Q: The target is a thermonuclease from Planctomycetota: MRIGLLVLLFTVGCDPASPVKTHTDTTSGNAVEIAGELERAMDGDSFWFCAHSGERLEIRLEGIDCPEKGQPFAEEAKTWLEQVTSGRTIWLLPVGKDKYGRTLANVHNGEIWINGESVRRGLAWHYVSFNKDGRLARLQMDAQEAQTGIWSDRQPIPPWTYRKTHKRR

The starting design is a 72-residue minibinder: SEEEENDRKIMEAAKTFREVRLFIRAGNTDKKKIADFYSRAVKATKNKDPEVRSLGKRILKNLQAYIEKLKQ

Predicted structure:
Amino acid sequence: MRIGLLVLLFTVGCDPASPVKTHTDTTSGNAVEIAGELERAMDGDSFWFCAHSGERLEIRLEGIDCPEKGQPFAEEAKTWLEQVTSGRTIWLLPVGKDKYGRTLANVHNGEIWINGESVRRGLAWHYVSFNKDGRLARLQMDAQEAQTGIWSDRQPIPPWTYRKTHKRR
Amino acid sequence: SEEEENDRKIMEAAKTFREVRLFIRAGNTDKKKIADFYSRAVKATKNKDPEVRSLGKRILKNLQAYIEKLKQ
């Protein structure tokens, strides 16, 4: 039977003809989780997402900021994001949109809160200016104390500081 | 709200902890900064919120260990 091979070939991209508005848990009443798959990571904190409804979204992980390209751990953060989402359903809990139209979300893979685990592993900073989530603050403290990832560097440079000194005009 | 106030106090403690960790990693011995960190940590340990108190105790533990290390 060749049907199984065809199923494997189609799991990569969104079907733009699919109905939208169907979510895996639309009956909760409190929060709407959007189920889907990572299509492509741009970096450790942003990716294209293909919802099971067929909707395609550009996602920004809420409350965190990964190292910029050229900074230490930038590639590790992206690779880890790909590893924990590869071949898995992920769920978005949208919290808003940024000025570029990206969906700001908390994201999990059924086992791991990806936003928080990225911080705990020292692969992302808690972005305090735009997020006051005490869970992220505590996870960053844990990573700092353990000198994990970013915090293994004696003088880590925040991505927002790096962007100011490495801006392209 | 009470949740927003708790989050704000946690953010304040997290900022202090980050500053303390970077201060320690740099091997900085500025006594005025140590006293300021210590004062902020003690204040956090007296907060009405048990989560803020827990973070304050964490900051103090790090500072006290460093101060002892400086004495040999």

Where do they meet?

A: Every structure and binding outcome here is predicted, not measured. Binder helices 1 and 3 lie against the target helix carrying R138, M141, D142, Q144 and E145. Binder F17 and L55 cover target M141, flanked by salt bridges from binder E51 and R58. Helix 1 also reaches the target loops around K132 and R154.

Q: Call the best design so far the parent. What does I10->Y do in helix 1?

A: The modelled interaction gets much weaker. I10 only grazes target G134, A137 and R138, and the variant cannot be placed reliably. There may be too little room for a tyrosine ring.

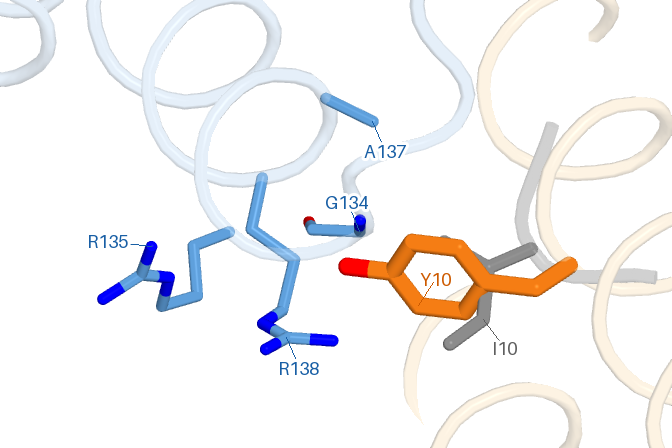
I10->Y overlaid on the parent's pose, with the old side chain gray, the new one orange and target G134, A137 and R138 blue. Each close-up shows one of several predicted models, with close polar atoms joined by dashes; a bond that most other predictions lack is treated as absent in the text.

Q: And F17->Y, further along that helix?

A: It is predicted to bind far more weakly. F17 rests against target M141, Q144 and E145, whereas the variant has no dependable pose. The added hydroxyl may be costly to bury.

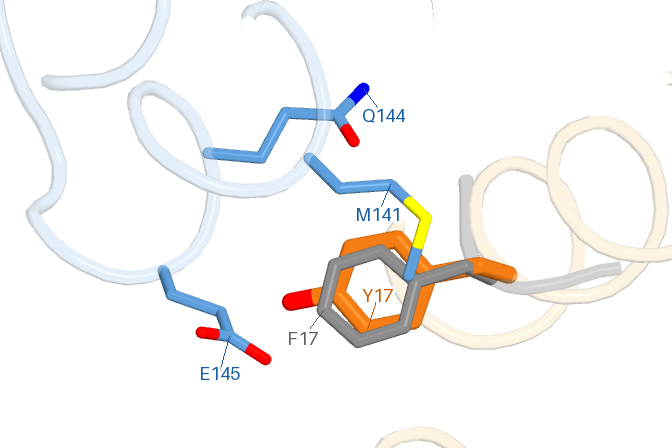
F17->Y beside target M141, Q144 and E145.

Q: What about F17->E/R21->K?

A: The modelled interface deteriorates sharply, leaving no trustworthy placement. R21 only brushes the target, so the likelier cause is trading the ring over target M141 for an acid near E145, though the swaps are not separated.

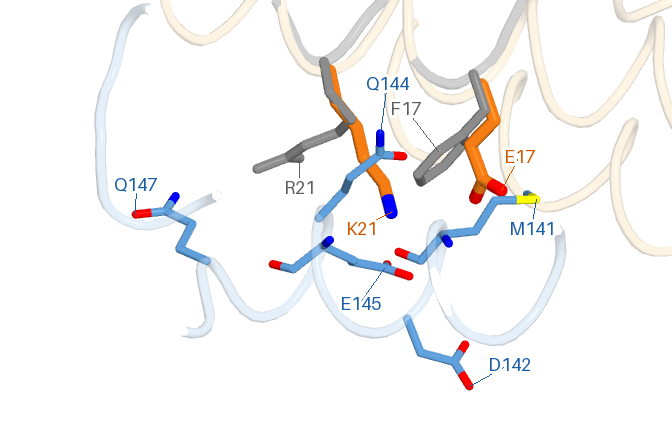
F17->E/R21->K overlaid on the parent's pose near target M141, Q144 and E145.

Q: How does F17->L fare?

A: Predicted binding is much weaker, and the pose is uncertain. Leucine is still nonpolar, but in this parent it apparently cannot replace the ring's broad contact with target M141, Q144 and E145.

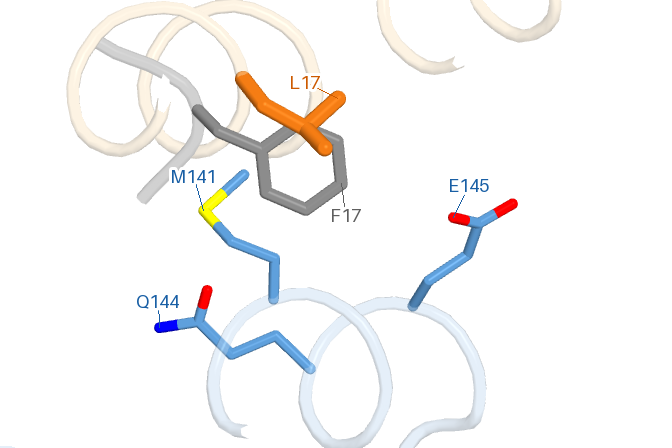
F17->L with target M141, Q144 and E145.

Q: What happens next door with R18->S?

A: The modelled interaction gets much stronger, and this variant becomes the parent. Arginine lies against target W125 and Q144, while serine hydrogen-bonds to Q144, and binder L22 gains contact with target W151. A short polar side chain probably lets the helix settle more comfortably.

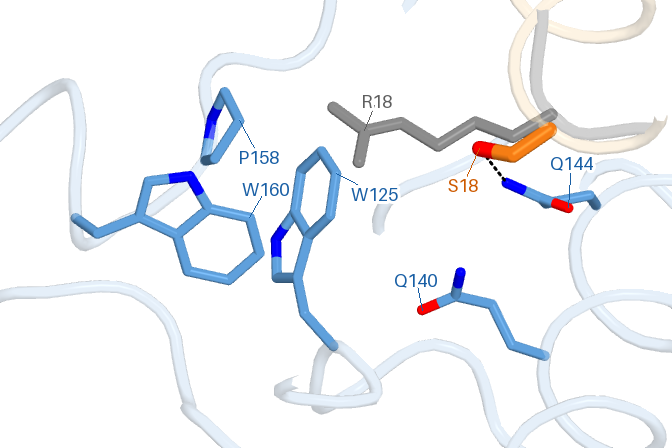
R18->S near target W125 and Q144.

Q: With S18 in place, what does F17->Y do?

A: The modelled interface deteriorates badly. Tyrosine keeps the contacts with target M141 and E145 and adds Q144, but binder L22 loses target W151 and P156. Accommodating the hydroxyl may disturb packing further along the helix.

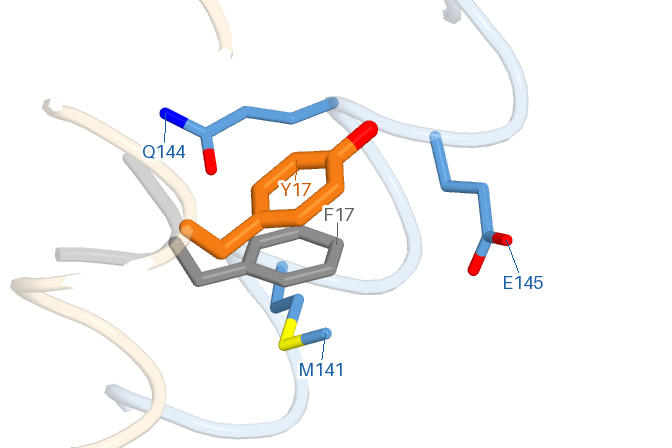
F17->Y against target M141, Q144 and E145.

Q: And F17->R/R21->A/R25->K/L55->R?

A: This variant is predicted to bind far more weakly and has no reliable pose. Both F17 and L55 cover target M141 in the parent, so charging them plausibly spoils a nonpolar patch. The swaps at 21 and 25 also alter contacting residues and may share the blame.

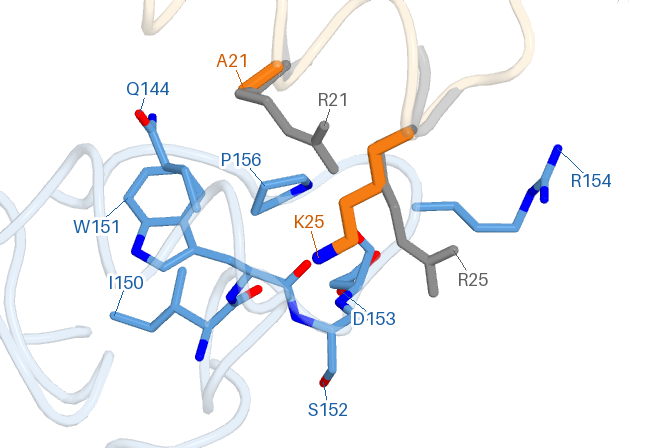
R21->A/R25->K overlaid on the parent's pose near target Q144, S152 and R154.

Q: What comes of M11->I/F23->A in helix 1?

A: Predicted binding is about the same, so the parent stays. Isoleucine keeps target K132 and exchanges H126 and A137 for V128, apparently an even trade. Neither residue at 23 makes a lasting target contact.

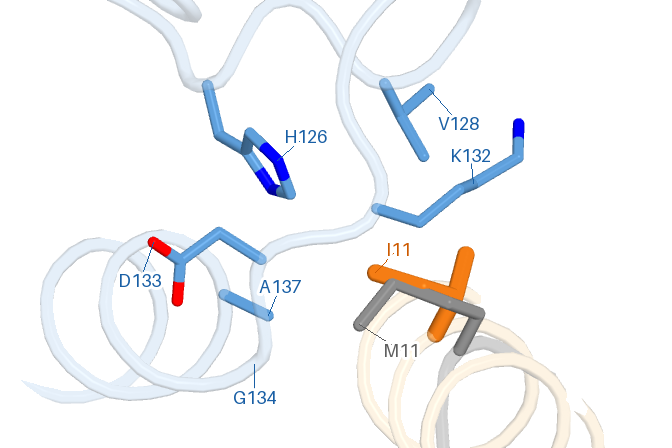
M11->I among target H126, V128, K132 and A137.

Q: Over on helix 3, what about L55->M/N62->H?

A: The modelled interface improves, and both swaps carry forward. Methionine stays on target M141, while histidine keeps the hydrogen bond to target E145 and also packs against it. Helix 1 gains contacts at target V128, G134 and A137 but loses others at W151, S152 and P156. The extra packing may help, though neither swap can be credited alone.

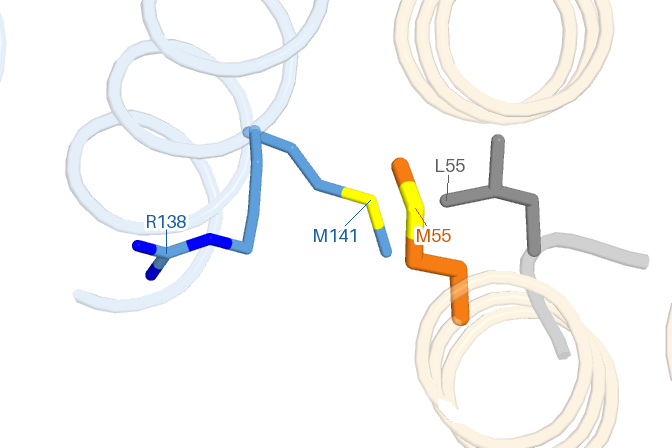
L55->M beside target R138 and M141.

Q: What does D36->S/E51->D change?

A: The modelled interaction holds level, and the parent is kept. The shorter acid at 51 still forms the salt bridge with target R138. Position 36, on helix 2, has no steady contact either way.

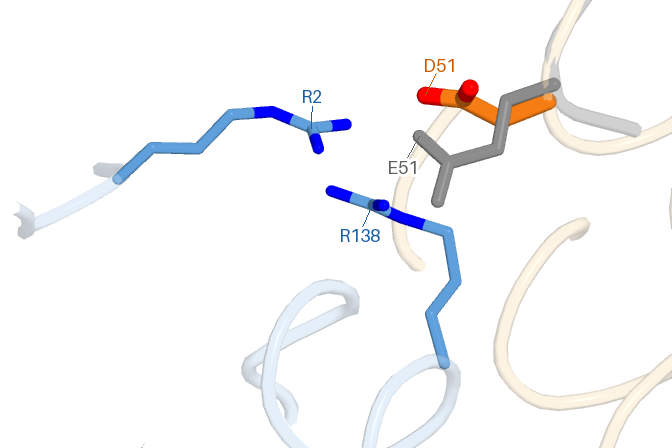
E51->D with target R2 and R138.

Q: How about M11->I/V20->L/R25->A/N47->D?

A: It is predicted to bind more tightly and becomes the parent. A25 gives up arginine's hydrogen bonds with target R154 but nestles against R154 and Q155, no longer bringing two positive charges together. I11 retains target H126, K132 and A137, while 20 and the loop position 47 stay off the interface. Binder D7 also gains a hydrogen bond to the backbone of target G134. Relief of repulsion is a plausible cause, but it is not isolated.

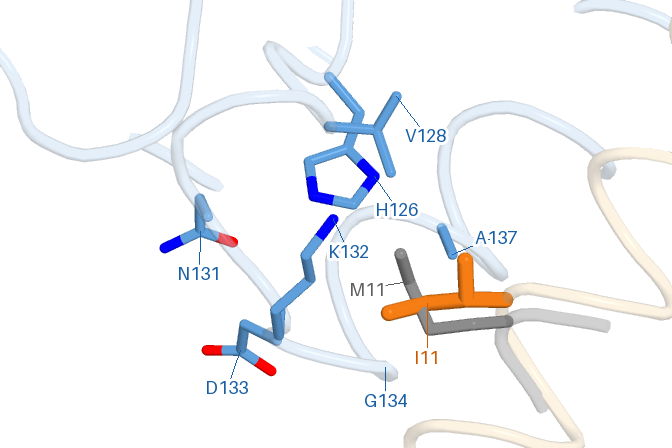
M11->I near target H126, K132 and A137.

Q: What is the result of D7->E/R58->Y?

A: The modelled interaction gets much weaker. E7 keeps the hydrogen bond to target G134, and Y58 still touches target M141, but the salt bridges to D142 and E145 disappear. Losing that charge pairing probably matters, although binder I11 also slips off target H126 and A137.

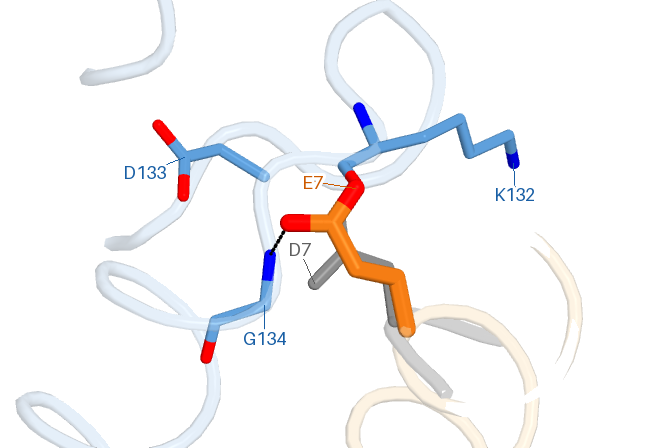
D7->E beside target K132, D133 and G134.

Q: And I10->F/L22->V/R58->Q/I59->R?

A: Predicted binding is far weaker, and the binder adopts a different pose. Position 10 moves from target G134 to N106 and W113, and 22 from Q155 to N30, A31 and V32. Q58 lacks the salt bridges, and R59 finds no stable partner. Bulk at 10 and lost charge at 58 could each undermine the original fit.

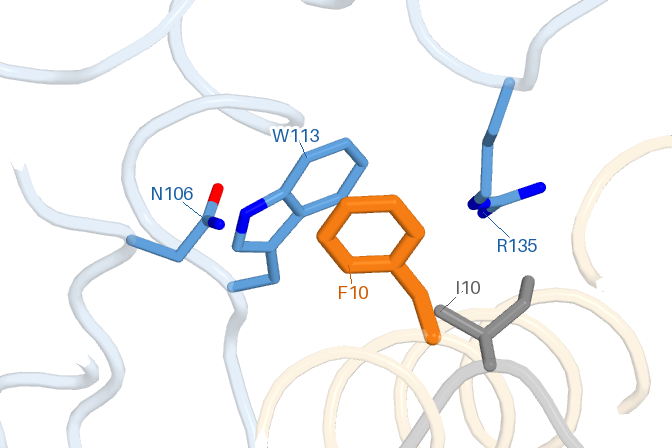
I10->F near target N106 and W113, with the parent overlaid on the new pose.

Q: How does F17->L/E51->Q compare?

A: The modelled interaction is essentially unchanged, and neither swap is kept. Leucine holds target M141 and E145 but loses Q144, and glutamine replaces the salt bridge to target R138 with a hydrogen bond. Since F17->L alone is so damaging in the starting design, its cost seems to depend on the surrounding sequence.

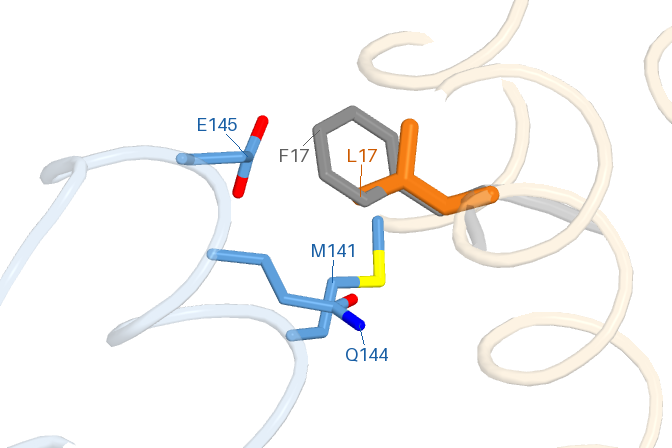
F17->L against target M141, Q144 and E145.

Q: What about I11->T/F17->M?

A: The modelled interface deteriorates. Where isoleucine packs against target H126, K132 and A137, threonine merely skims the surface. Methionine keeps target M141 but loses Q144 and E145. Thinner packing at either position could explain it.

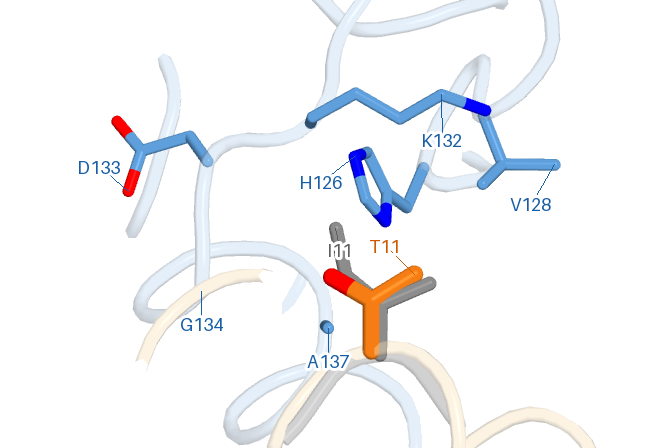
I11->T among target H126, V128, K132 and A137.

Q: What follows from A14->Y/I24->Y/A25->D/M55->D?

A: It is predicted to bind much more weakly, in a shifted pose. A14 sits against target A137, whereas tyrosine spreads across G134, A137, R138 and M141, perhaps wedging the helices apart. D55 leaves target M141 to pair with R138, D25 loses target R154 and Q155, and Y24 makes no lasting contact.

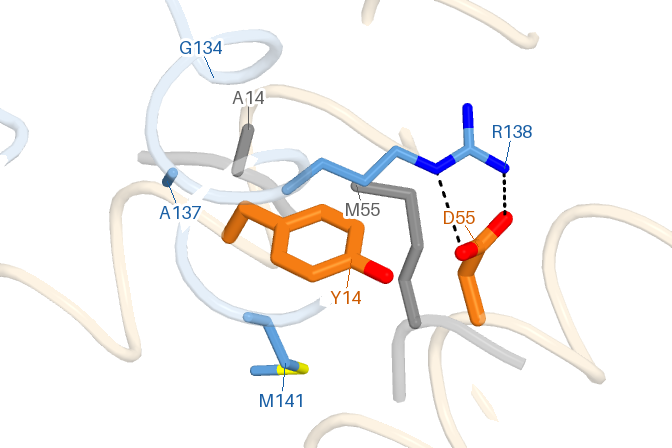
A14->Y/M55->D near target A137, R138 and M141, with the parent overlaid on the new pose.

Q: And I11->P/A26->L?

A: The modelled interaction gets weaker. Proline touches target G134 and A137 but gives up H126 and K132, and binder D7 loses its hold on G134. Lacking a backbone NH, proline may distort helix 1. Position 26 only grazes target Q155 in either form.

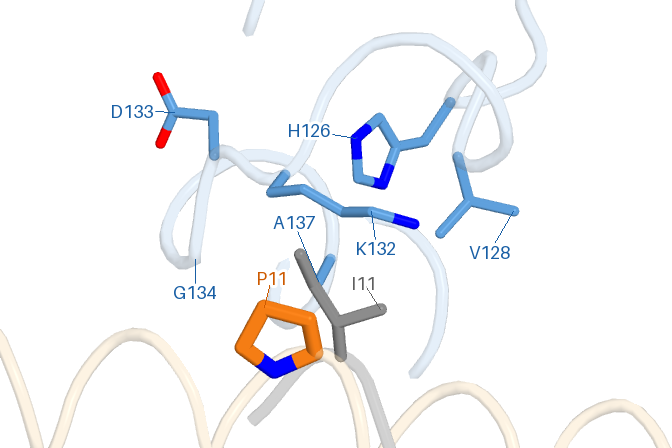
I11->P near target H126, K132, G134 and A137.

Q: What does I11->M/S18->R/A25->R/H62->N do?

A: The modelled interface deteriorates greatly. These swaps restore starting residues: R18 lies on target W125 and Q144 without serine's hydrogen bond, and R25 makes hydrogen bonds but again approaches the positive target R154. N62 bonds to target E145 without the added packing, and M11 trades target A137 for V128. The result fits the earlier benefit of R18->S, though the other swaps may contribute.

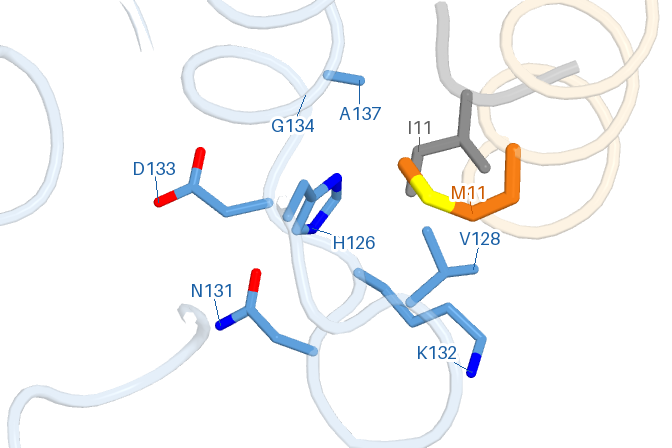
I11->M beside target H126, V128, K132 and A137.

Q: Which design comes out best overall?

A: The one carrying M11->I/S18 from the swap R18->S, together with V20->L/R25->A/N47->D/L55->M/N62->H. It has a confidently modelled interface and is predicted to bind far more tightly than the start: SEEEENDRKIIEAAKTFSELRLFIAAGNTDKKKIADFYSRAVKATKDKDPEVRSMGKRILKHLQAYIEKLKQ

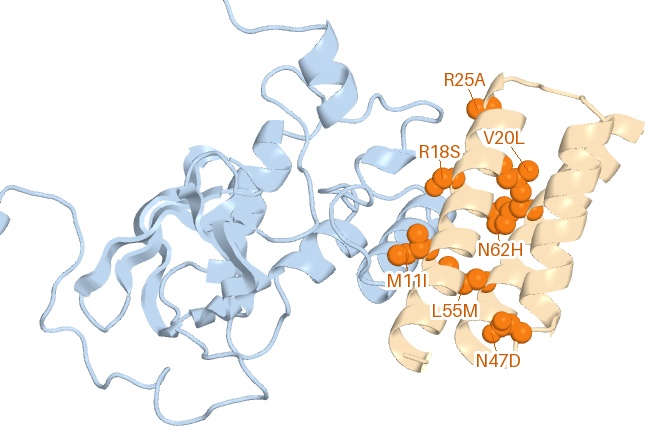
The final complex, with the target pale blue, the binder pale orange and side chains that differ from the start as orange spheres.

Q: What does this target want from a binder?

A: The predictions favor nonpolar cover for target M141, from phenylalanine at binder position 17 and methionine or leucine at 55. Leucine at 17 is tolerated in only one setting. Alongside, they favor a small hydrogen-bonding residue at 18 facing target Q144, and serine there is the only gain traced to a single swap.

The remaining preferences rest on combined swaps. On helix 3, they are arginine at 58 for target D142 and E145, histidine at 62 for E145, and an acid or glutamine at 51 for R138. On helix 1, they are isoleucine or methionine at 11, alanine at 14, and a small neutral residue at 25 beside target R154.

The predictions argue against tyrosine at 10 or 17 and arginine at 18. Less directly, they also disfavor charges over target M141, bulk at binder position 14, and proline or threonine at 11.